# Fitting a minibinder to an Aha1-like domain

The surface covered by this binder combined nonpolar loops, the side of a helix and a stretch rich in charged residues. It belonged to a Terrabacteria group protein annotated as Activator of Hsp90 ATPase homologue 1/2-like C-terminal domain-containing protein.

Target sequence: MNDNDFTVTITVDKTPAEVFAAVNDVRAWWSETMQGSTGTVGDSYLFEVPGIHRCTMTTTESVPGRRLVWHVTDSWLGFIADTAEWEDTDIVFDITETRDGTELRFTHVGLRPAGECYEVCSNAWGAYITTSLRGLLTTGEGDPFRRTGTAESELRKHGNADLVDLDAIG

Starting minibinder, 81 residues long: GKEKKIEKAIEEFKKDLKKSKNPEEVLKIIKKFIKKILKIRGPSSIFEAFEIIHSILKKFPGIKISKKEIMKLILEAKKEV

Predicted starting complex, target first:
Amino acid sequence: MNDNDFTVTITVDKTPAEVFAAVNDVRAWWSETMQGSTGTVGDSYLFEVPGIHRCTMTTTESVPGRRLVWHVTDSWLGFIADTAEWEDTDIVFDITETRDGTELRFTHVGLRPAGECYEVCSNAWGAYITTSLRGLLTTGEGDPFRRTGTAESELRKHGNADLVDLDAIG
Amino acid sequence: GKEKKIEKAIEEFKKDLKKSKNPEEVLKIIKKFIKKILKIRGPSSIFEAFEIIHSILKKFPGIKISKKEIMKLILEAKKEV
């Protein structure tokens, strides 16, 4: 962990178990089109904004109510020169019970101010954590990435082959 | 609901692009669209806006704008919303 890694913290009036469950409900706060599952060590999954960026991840730590780590195994960030910038970085959720509620500390280990994606990616993470995930935990409604009702969105709903092949490409 | 507002914003965006006369108007049209999406969907919608713009511009081959340039407009629009 580096002092410059992007981090953001929220505190909510929910139990650590409820926060942990919400983080794993990735389609409710991060992307409706997420392929795969996140709850078990070894799970593989895909985040994609078609034509813009994609990443594949594997869960490397899962401690119920306390900690979740997603290791980025492949990335393509199509709006920067180093398209693989997220590769071998870690997305970390630390959950701690405090006197004011449950604290969730989000850290993207390897996402630093010197990186090309930092301004856009930290802005996006900030919104997903402090608005979308917090909204899911406080009101029951997140604000994940959604494809509009285009033909492209419908085609994505039918594709499941990427889930089976995620380990094969790593 | 929000989906109808998004669809209306997309149709206005396409109409504005068809009427555009020069690159400076195109940039203003794109930024205006980004602001509409951010107001409808909130701050987590920057990549939703990005994906929509990327998909629509494929239908306008005379308009030349890179993903890096679109990213800059998104960041500018977000500061203004």
């Amino acid at each position: 962990m580096n002092d410059n890694d992007f981090t953001v913290t929220i505190t909510v009036d929910k139990t650590p178990a409820e926060v942990f469950a919400a983080v794993n409900d990735v389609r409710a706060w991060w992307s409706e089109t997420m392929q795969g599952s996140t709850g078990t060590v070894g799970d593989s999954y895909l985040f994609e904004v078609p034509g813009i960026h994609r990443c594949t991840m594997t869960t490397t730590e899962s401690v119920p109510g306390r900690r979740l780590v997603w290791h980025v195994t492949d990335s393509w960030l199509g709006f920067i020169a180093d398209t693989a910038e997220w590769e071998d970085t870690d997305i970390v959720f630390d959950i701690t019970e405090t006197r004011d509620g449950t604290e969730l500390r989000f850290t993207h280990v390897g996402l630093r101010p010197a990186g090309e994606c930092y301004e856009v990616c930290s802005n996006a993470w900030g919104a997903y954590i402090t608005t979308s995930l917090r909204g899911l935990l406080t009101t029951g409604e997140g604000d994940p990435f959604r494809r509009t009702g285009t033909a492209e969105s419908e085609l994505r709903k039918h594709g499941n082959a990427d889930l089976v092949d995620l380990d094969a490409i790593g | 609901g929000k989906e109808k507002k998004i669809e209306k914003a997309i149709e206005e965006f396409k109409k504005d692009l068809k009427k555009s006369k020069n690159p400076e108007e195109v940039l203003k049209i794109i930024k205006k669209f980004i602001k509409k999406i951010l107001k409808i969907r909130g701050p987590s919608s920057i990549f939703e806006a990005f994906e929509i713009i990327h998909s629509i511009l494929k239908k306008f081959p005379g308009i030349k704008i890179s993903k890096k340039e679109i990213m800059k407009l998104i960041l500018e629009a977000k500061k203004e919303v």

The binder's third helix lay across the target's Val49, Ile52, Phe79 and Phe145. The loop leading into it met target Ala127, Tyr128 and Asp143, while the fourth helix ran from target Phe79 toward Glu119 and Asn123.

Every structure and every effect on binding described here came from computation, with nothing measured in a laboratory. Each candidate carried one change to the parent, meaning the best design up to that point.

## Around the target's Ile52 and Phe79

The first candidate, F50E, was a far poorer predicted binder than the parent. On the binder's third helix, Phe50 had rested against target Ile52 and Phe79. With glutamate there, the binder could not be placed reliably, so its new contacts were unknown. Pushing a charge against a nonpolar patch was the likely problem.

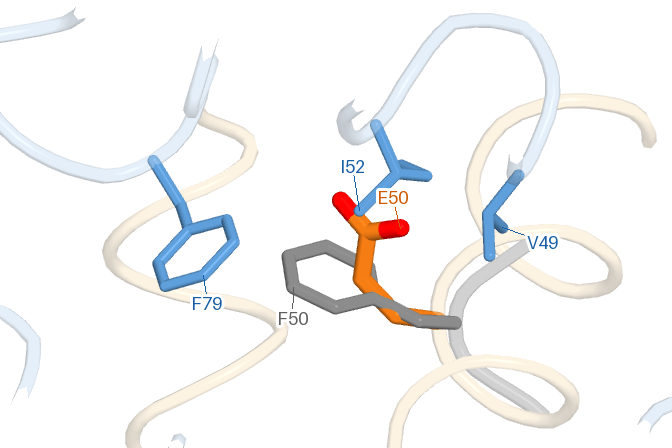
F50E overlaid on the parent's pose, with the old side chain in gray, the new one in orange and target Val49, Ile52 and Phe79 in blue. Throughout, dashed lines are the polar contacts of just the one model drawn; the text follows the consensus of the predictions, so the two can differ.

One helical turn along, H54T underperformed in silico. Histidine had touched target Gly51 and Ile52, whereas threonine met Leu166 in the target's tail. Although hydrogen bonds appeared elsewhere, the binder's Phe47 also lost target His53, suggesting a weaker fit around Ile52.

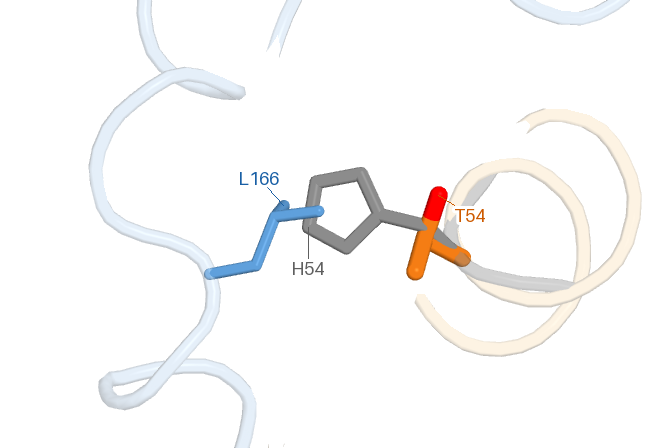
H54T with target Leu166, the parent overlaid on the new pose.

K67L, in the fourth helix, was superior by the score. Lysine had contacted target Phe79 and hydrogen-bonded to the backbone of Gly51. Leucine gave up that bond and settled against both Gly78 and Phe79 of the target. A compact nonpolar side chain probably suited this loop better than a long charged one, and the candidate became the parent.

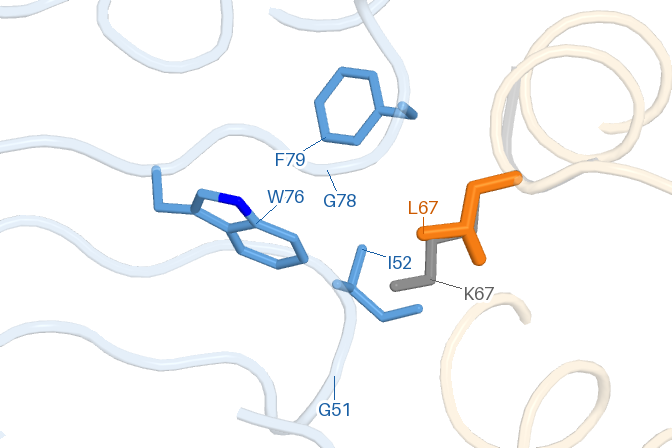
K67L near target Gly51, Gly78 and Phe79, the parent overlaid on the new pose.

## The first two helices and the loop by target Asp143

R41L, in the second helix, was inferior by the score. Arginine had leaned against target Arg146, putting two positive charges close together. Leucine removed that repulsion but lost the contact, only grazing target Asp143. The binder also shifted and lost touch with target Pro50 and Gly51, so the arginine may have been helping to position it.

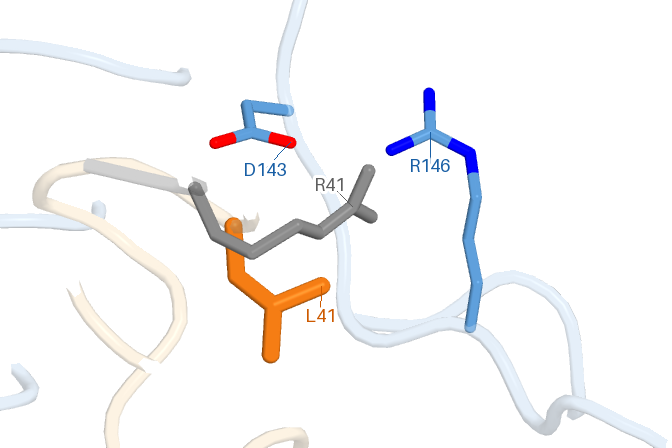
R41L beside target Asp143 and Arg146.

With E7Q, the score was essentially unchanged. Neither glutamate nor glutamine at this first-helix position held a steady target contact. The pose moved and binder Glu51 picked up target Phe145, to no net advantage, so the parent stayed.

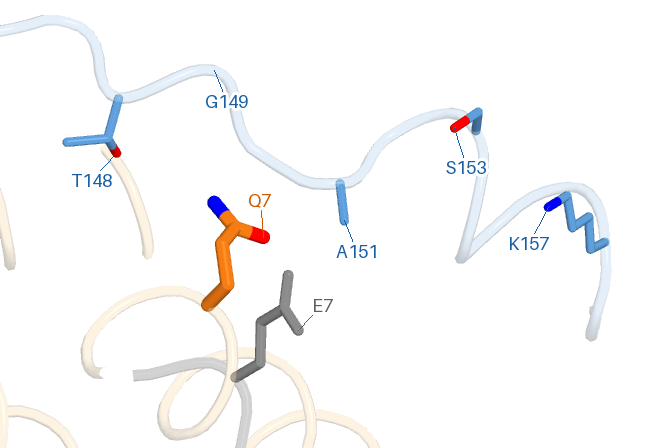
E7Q with target Thr148, Gly149 and Ala151.

The loop change S44T outperformed the parent in silico and was carried forward. Both residues sat against target Ala127 and Tyr128, but threonine also hydrogen-bonded to the backbone and side chain of target Asp143. Serine had made those bonds in the starting model, though not in the current parent. Threonine's extra methyl group may have steadied the hydroxyl in a useful orientation.

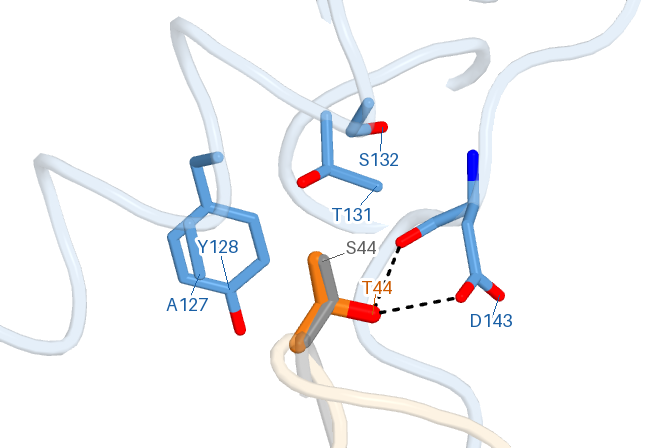
S44T among target Ala127, Tyr128 and Asp143.

## The central helix and its first-helix flank

F47L gave a poorer predicted binder. The binder's phenylalanine had reached target Val49, Ile52, His53, Phe79, Ala124 and Phe145. Leucine kept Val49 and Phe145 and added Tyr128, but lost the rest. The broad ring apparently bridged parts of the target that a smaller side chain could not span.

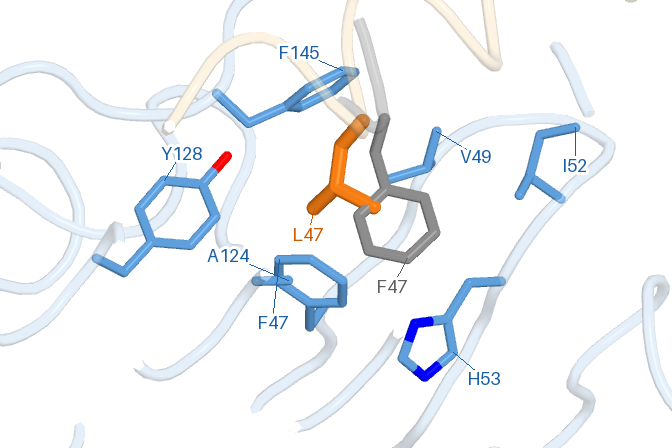
The binder's F47L change with target Val49, Ile52, His53, Ala124, Tyr128 and Phe145.

E11M came out level with the parent by the score and was not kept. Neither glutamate nor methionine engaged the target consistently from this first-helix site, leaving the added nonpolar surface without a partner.

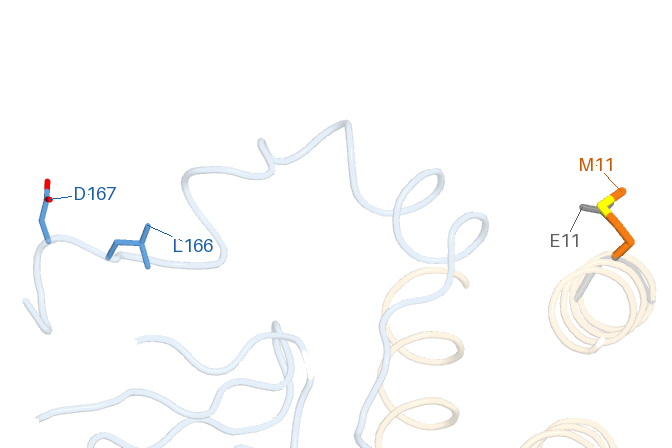
E11M with target Leu166 and Asp167.

At the same position, E11D made no appreciable difference in silico. Aspartate kept the charge on a shorter side chain and likewise found no lasting contact. The binder retained Glu11, although its identity seemed to matter little.

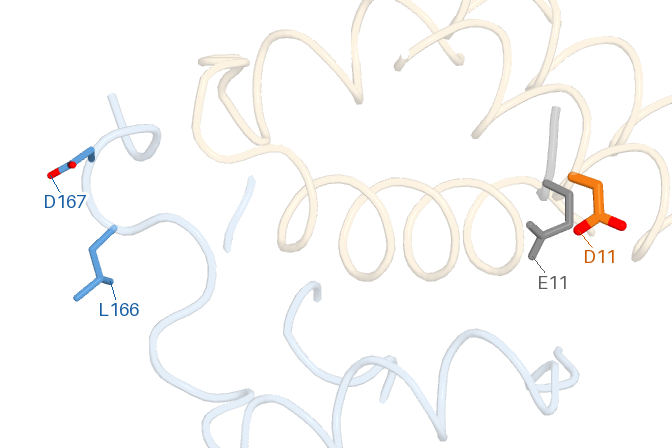
E11D with target Leu166 and Asp167.

Back on the third helix, E51N underperformed in silico. Glutamate had touched target Pro50 and formed a salt bridge with Arg147. In a shifted pose, asparagine met target Val49 and Phe145 and hydrogen-bonded to the Pro50 backbone. These gains apparently did not make up for the missing charge pair and the contact lost between binder Glu48 and target Arg146.

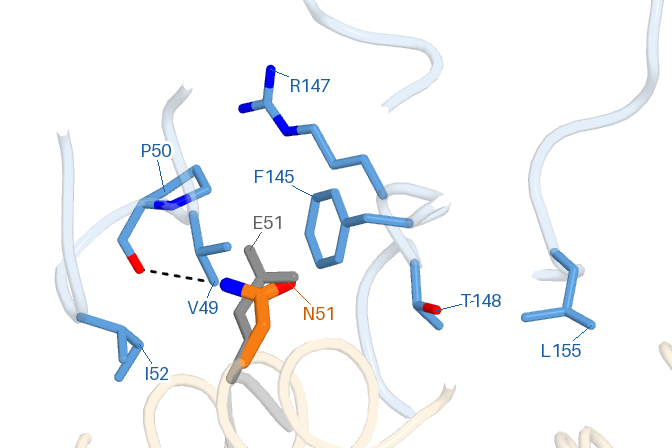
E51N among target Val49, Pro50, Phe145 and Arg147.

I6V was about as good a predicted binder as the parent, which stayed in place. Shortening this first-helix side chain removed its contact with target Thr148. The binder's own Ile52 met that threonine instead, which may have compensated.

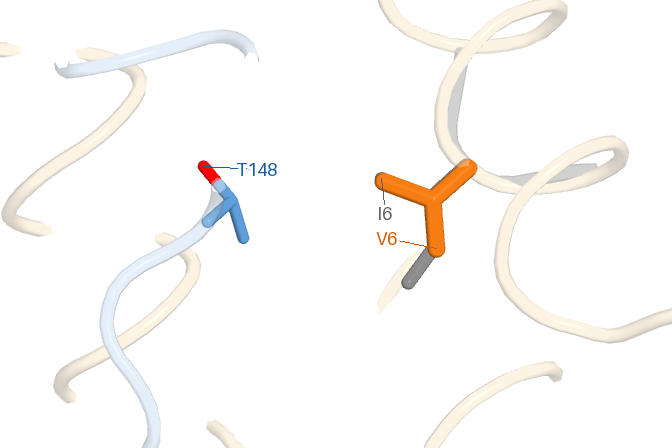
I6V next to target Thr148.

## The fourth helix and the binding loop

L67Y was far inferior by the score. Tyrosine preserved leucine's contacts with target Gly78 and Phe79, added Val164 and Leu166, and hydrogen-bonded to the Val164 backbone. However, the binder moved, losing target Pro50 and Gly51 as well as the salt bridge from its Lys79 to target Glu119. The bulky ring seemed to gain local contacts at the expense of the overall fit.

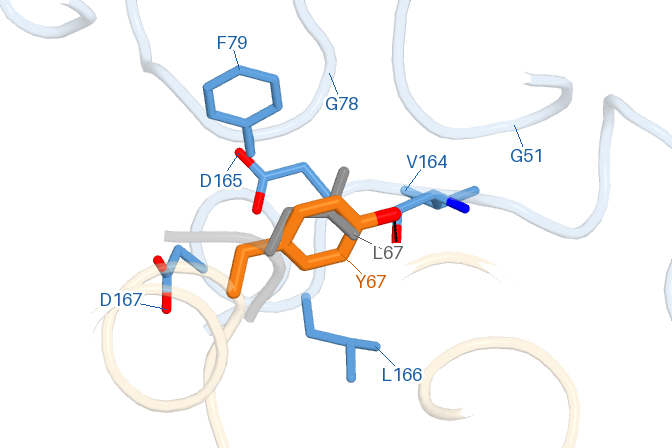
L67Y with target Gly78, Phe79, Val164 and Leu166.

In the loop, P43S produced a poorer predicted binder. Proline had nestled against Ala127 and Thr131 on the target's helix, and serine only brushed them. The change probably cost both a snug nonpolar contact and some of the loop's rigidity.

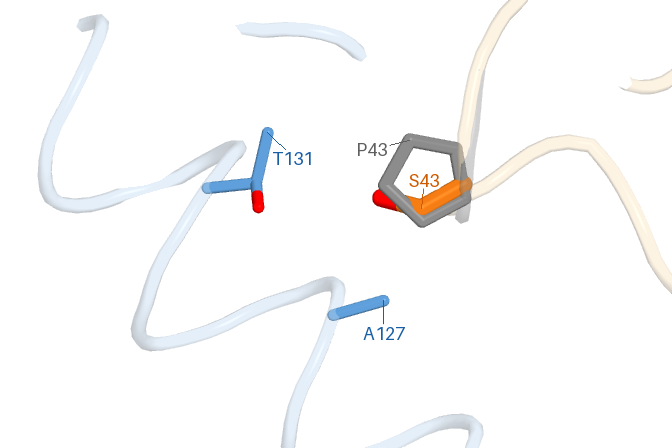
P43S facing target Ala127 and Thr131.

Next door, T44Y underperformed in silico by a wide margin. Tyrosine touched target Thr131 and Asp143, but gave up threonine's hydrogen bonds to Asp143 and its place against Ala127 and Tyr128. The pose shifted, and binder Pro43 lost target Thr131. A site that accommodated serine and threonine appeared too tight for a hydroxyl carried on a large ring.

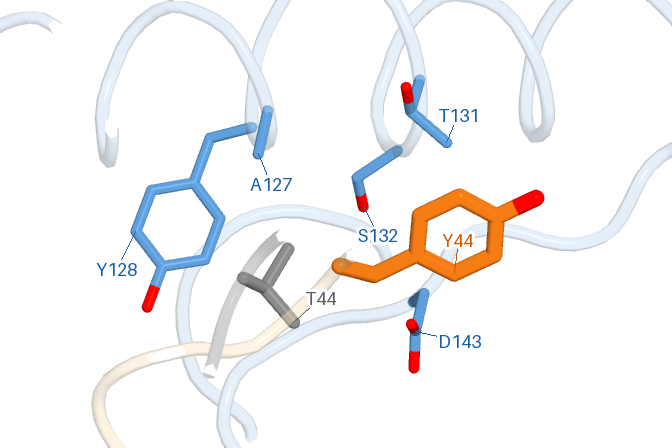
T44Y among target Ala127, Tyr128, Thr131 and Asp143.

## The far end of the third helix

The H54Y candidate was inferior by the score. Tyrosine touched target Gly51 and Ile52 just as histidine had, while binder Glu51 traded target Pro50 for Leu155. These contacts did not clearly explain the result.

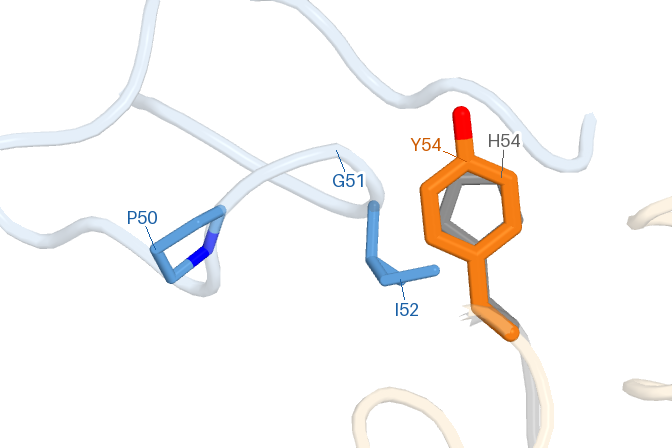
H54Y beside target Pro50, Gly51 and Ile52.

S55L was a better predicted binder and became the parent. Serine had had no consistent partner, whereas leucine reached Ala151, Glu154 and Leu155 on a target helix. Elsewhere, binder Glu7 gained hydrogen bonds to target Thr150, and binder Arg41 formed a salt bridge with target Asp143. Covering unused nonpolar surface plausibly drove the gain, despite contacts lost at target Pro50 and Asn123.

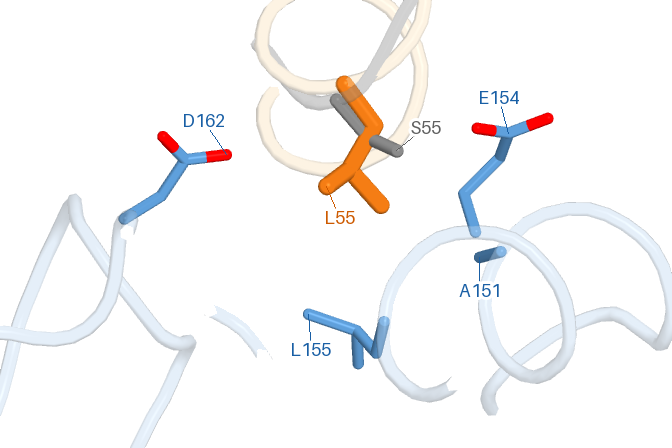
S55L with target Ala151, Glu154 and Leu155.

## From the target's Glu119 to the nonpolar patch

L75N, in the fourth helix, roughly matched the parent in silico and was not adopted. Asparagine lay against target Glu119 and Val120 as leucine had, and binder Lys68 gained a salt bridge with target Glu116. This partly polar edge seemed to accept either kind of side chain.

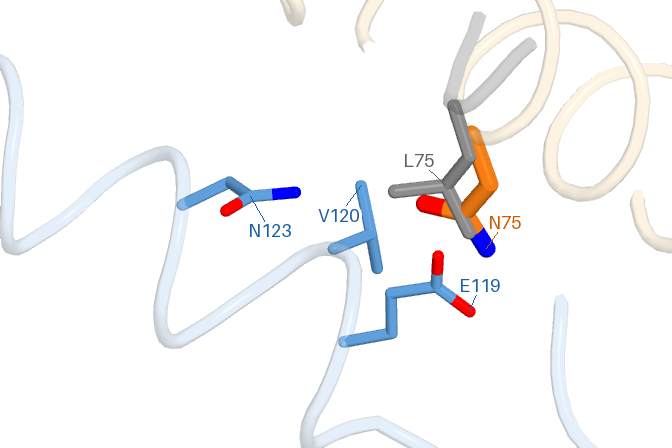
L75N near target Glu119, Val120 and Asn123.

F50M also left the score about where it was, so the parent kept its phenylalanine. Methionine covered the same target residues, Ile52 and Phe79. Taken together with the glutamate result, this suggested that the position needed nonpolar bulk but could do without an aromatic ring.

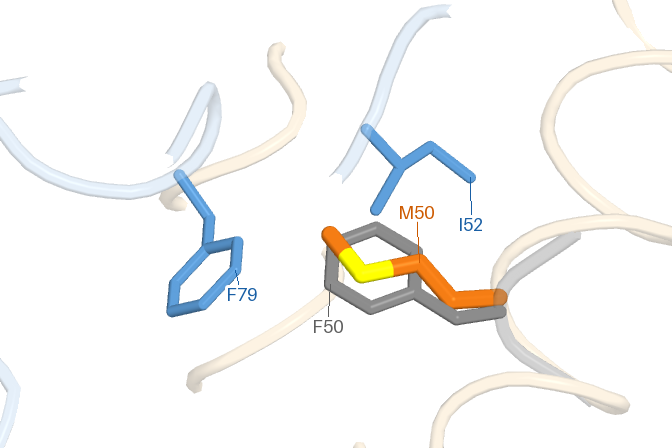
F50M with target Ile52 and Phe79.

## The whole interface

The best design combined K67L, S44T and S55L. It was a far better predicted binder than the starting design, and its interface was modelled with confidence.

Final sequence: GKEKKIEKAIEEFKKDLKKSKNPEEVLKIIKKFIKKILKIRGPTSIFEAFEIIHLILKKFPGIKISLKEIMKLILEAKKEV

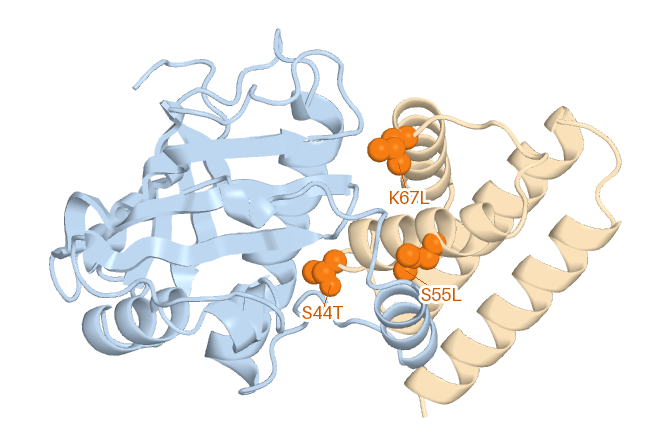
The final complex, with the target in pale blue, the binder in pale orange and the side chains that differ from the start as orange spheres.

The predictions favored a nonpolar center over the target's Ile52 and Phe79. On the binder, that meant phenylalanine over leucine at 47, phenylalanine or methionine at 50, and leucine at 67, with histidine preferred to threonine or tyrosine at 54. Leucine at 55 extended this surface onto the target helix bearing Ala151 and Leu155.

Around that center, the models preferred the binder's rigid Pro43, the small hydroxyl-bearing Thr44 aimed at target Asp143, and charged residues with partners: Glu51 for target Arg147 and, in the final model, Arg41 for target Asp143. Binder positions 6, 7, 11 and 75 tolerated the changes tried. By these predictions, the things most worth avoiding were a negative charge at 50 and a bulky ring at 44 or 67, even where that ring brought new contacts of its own.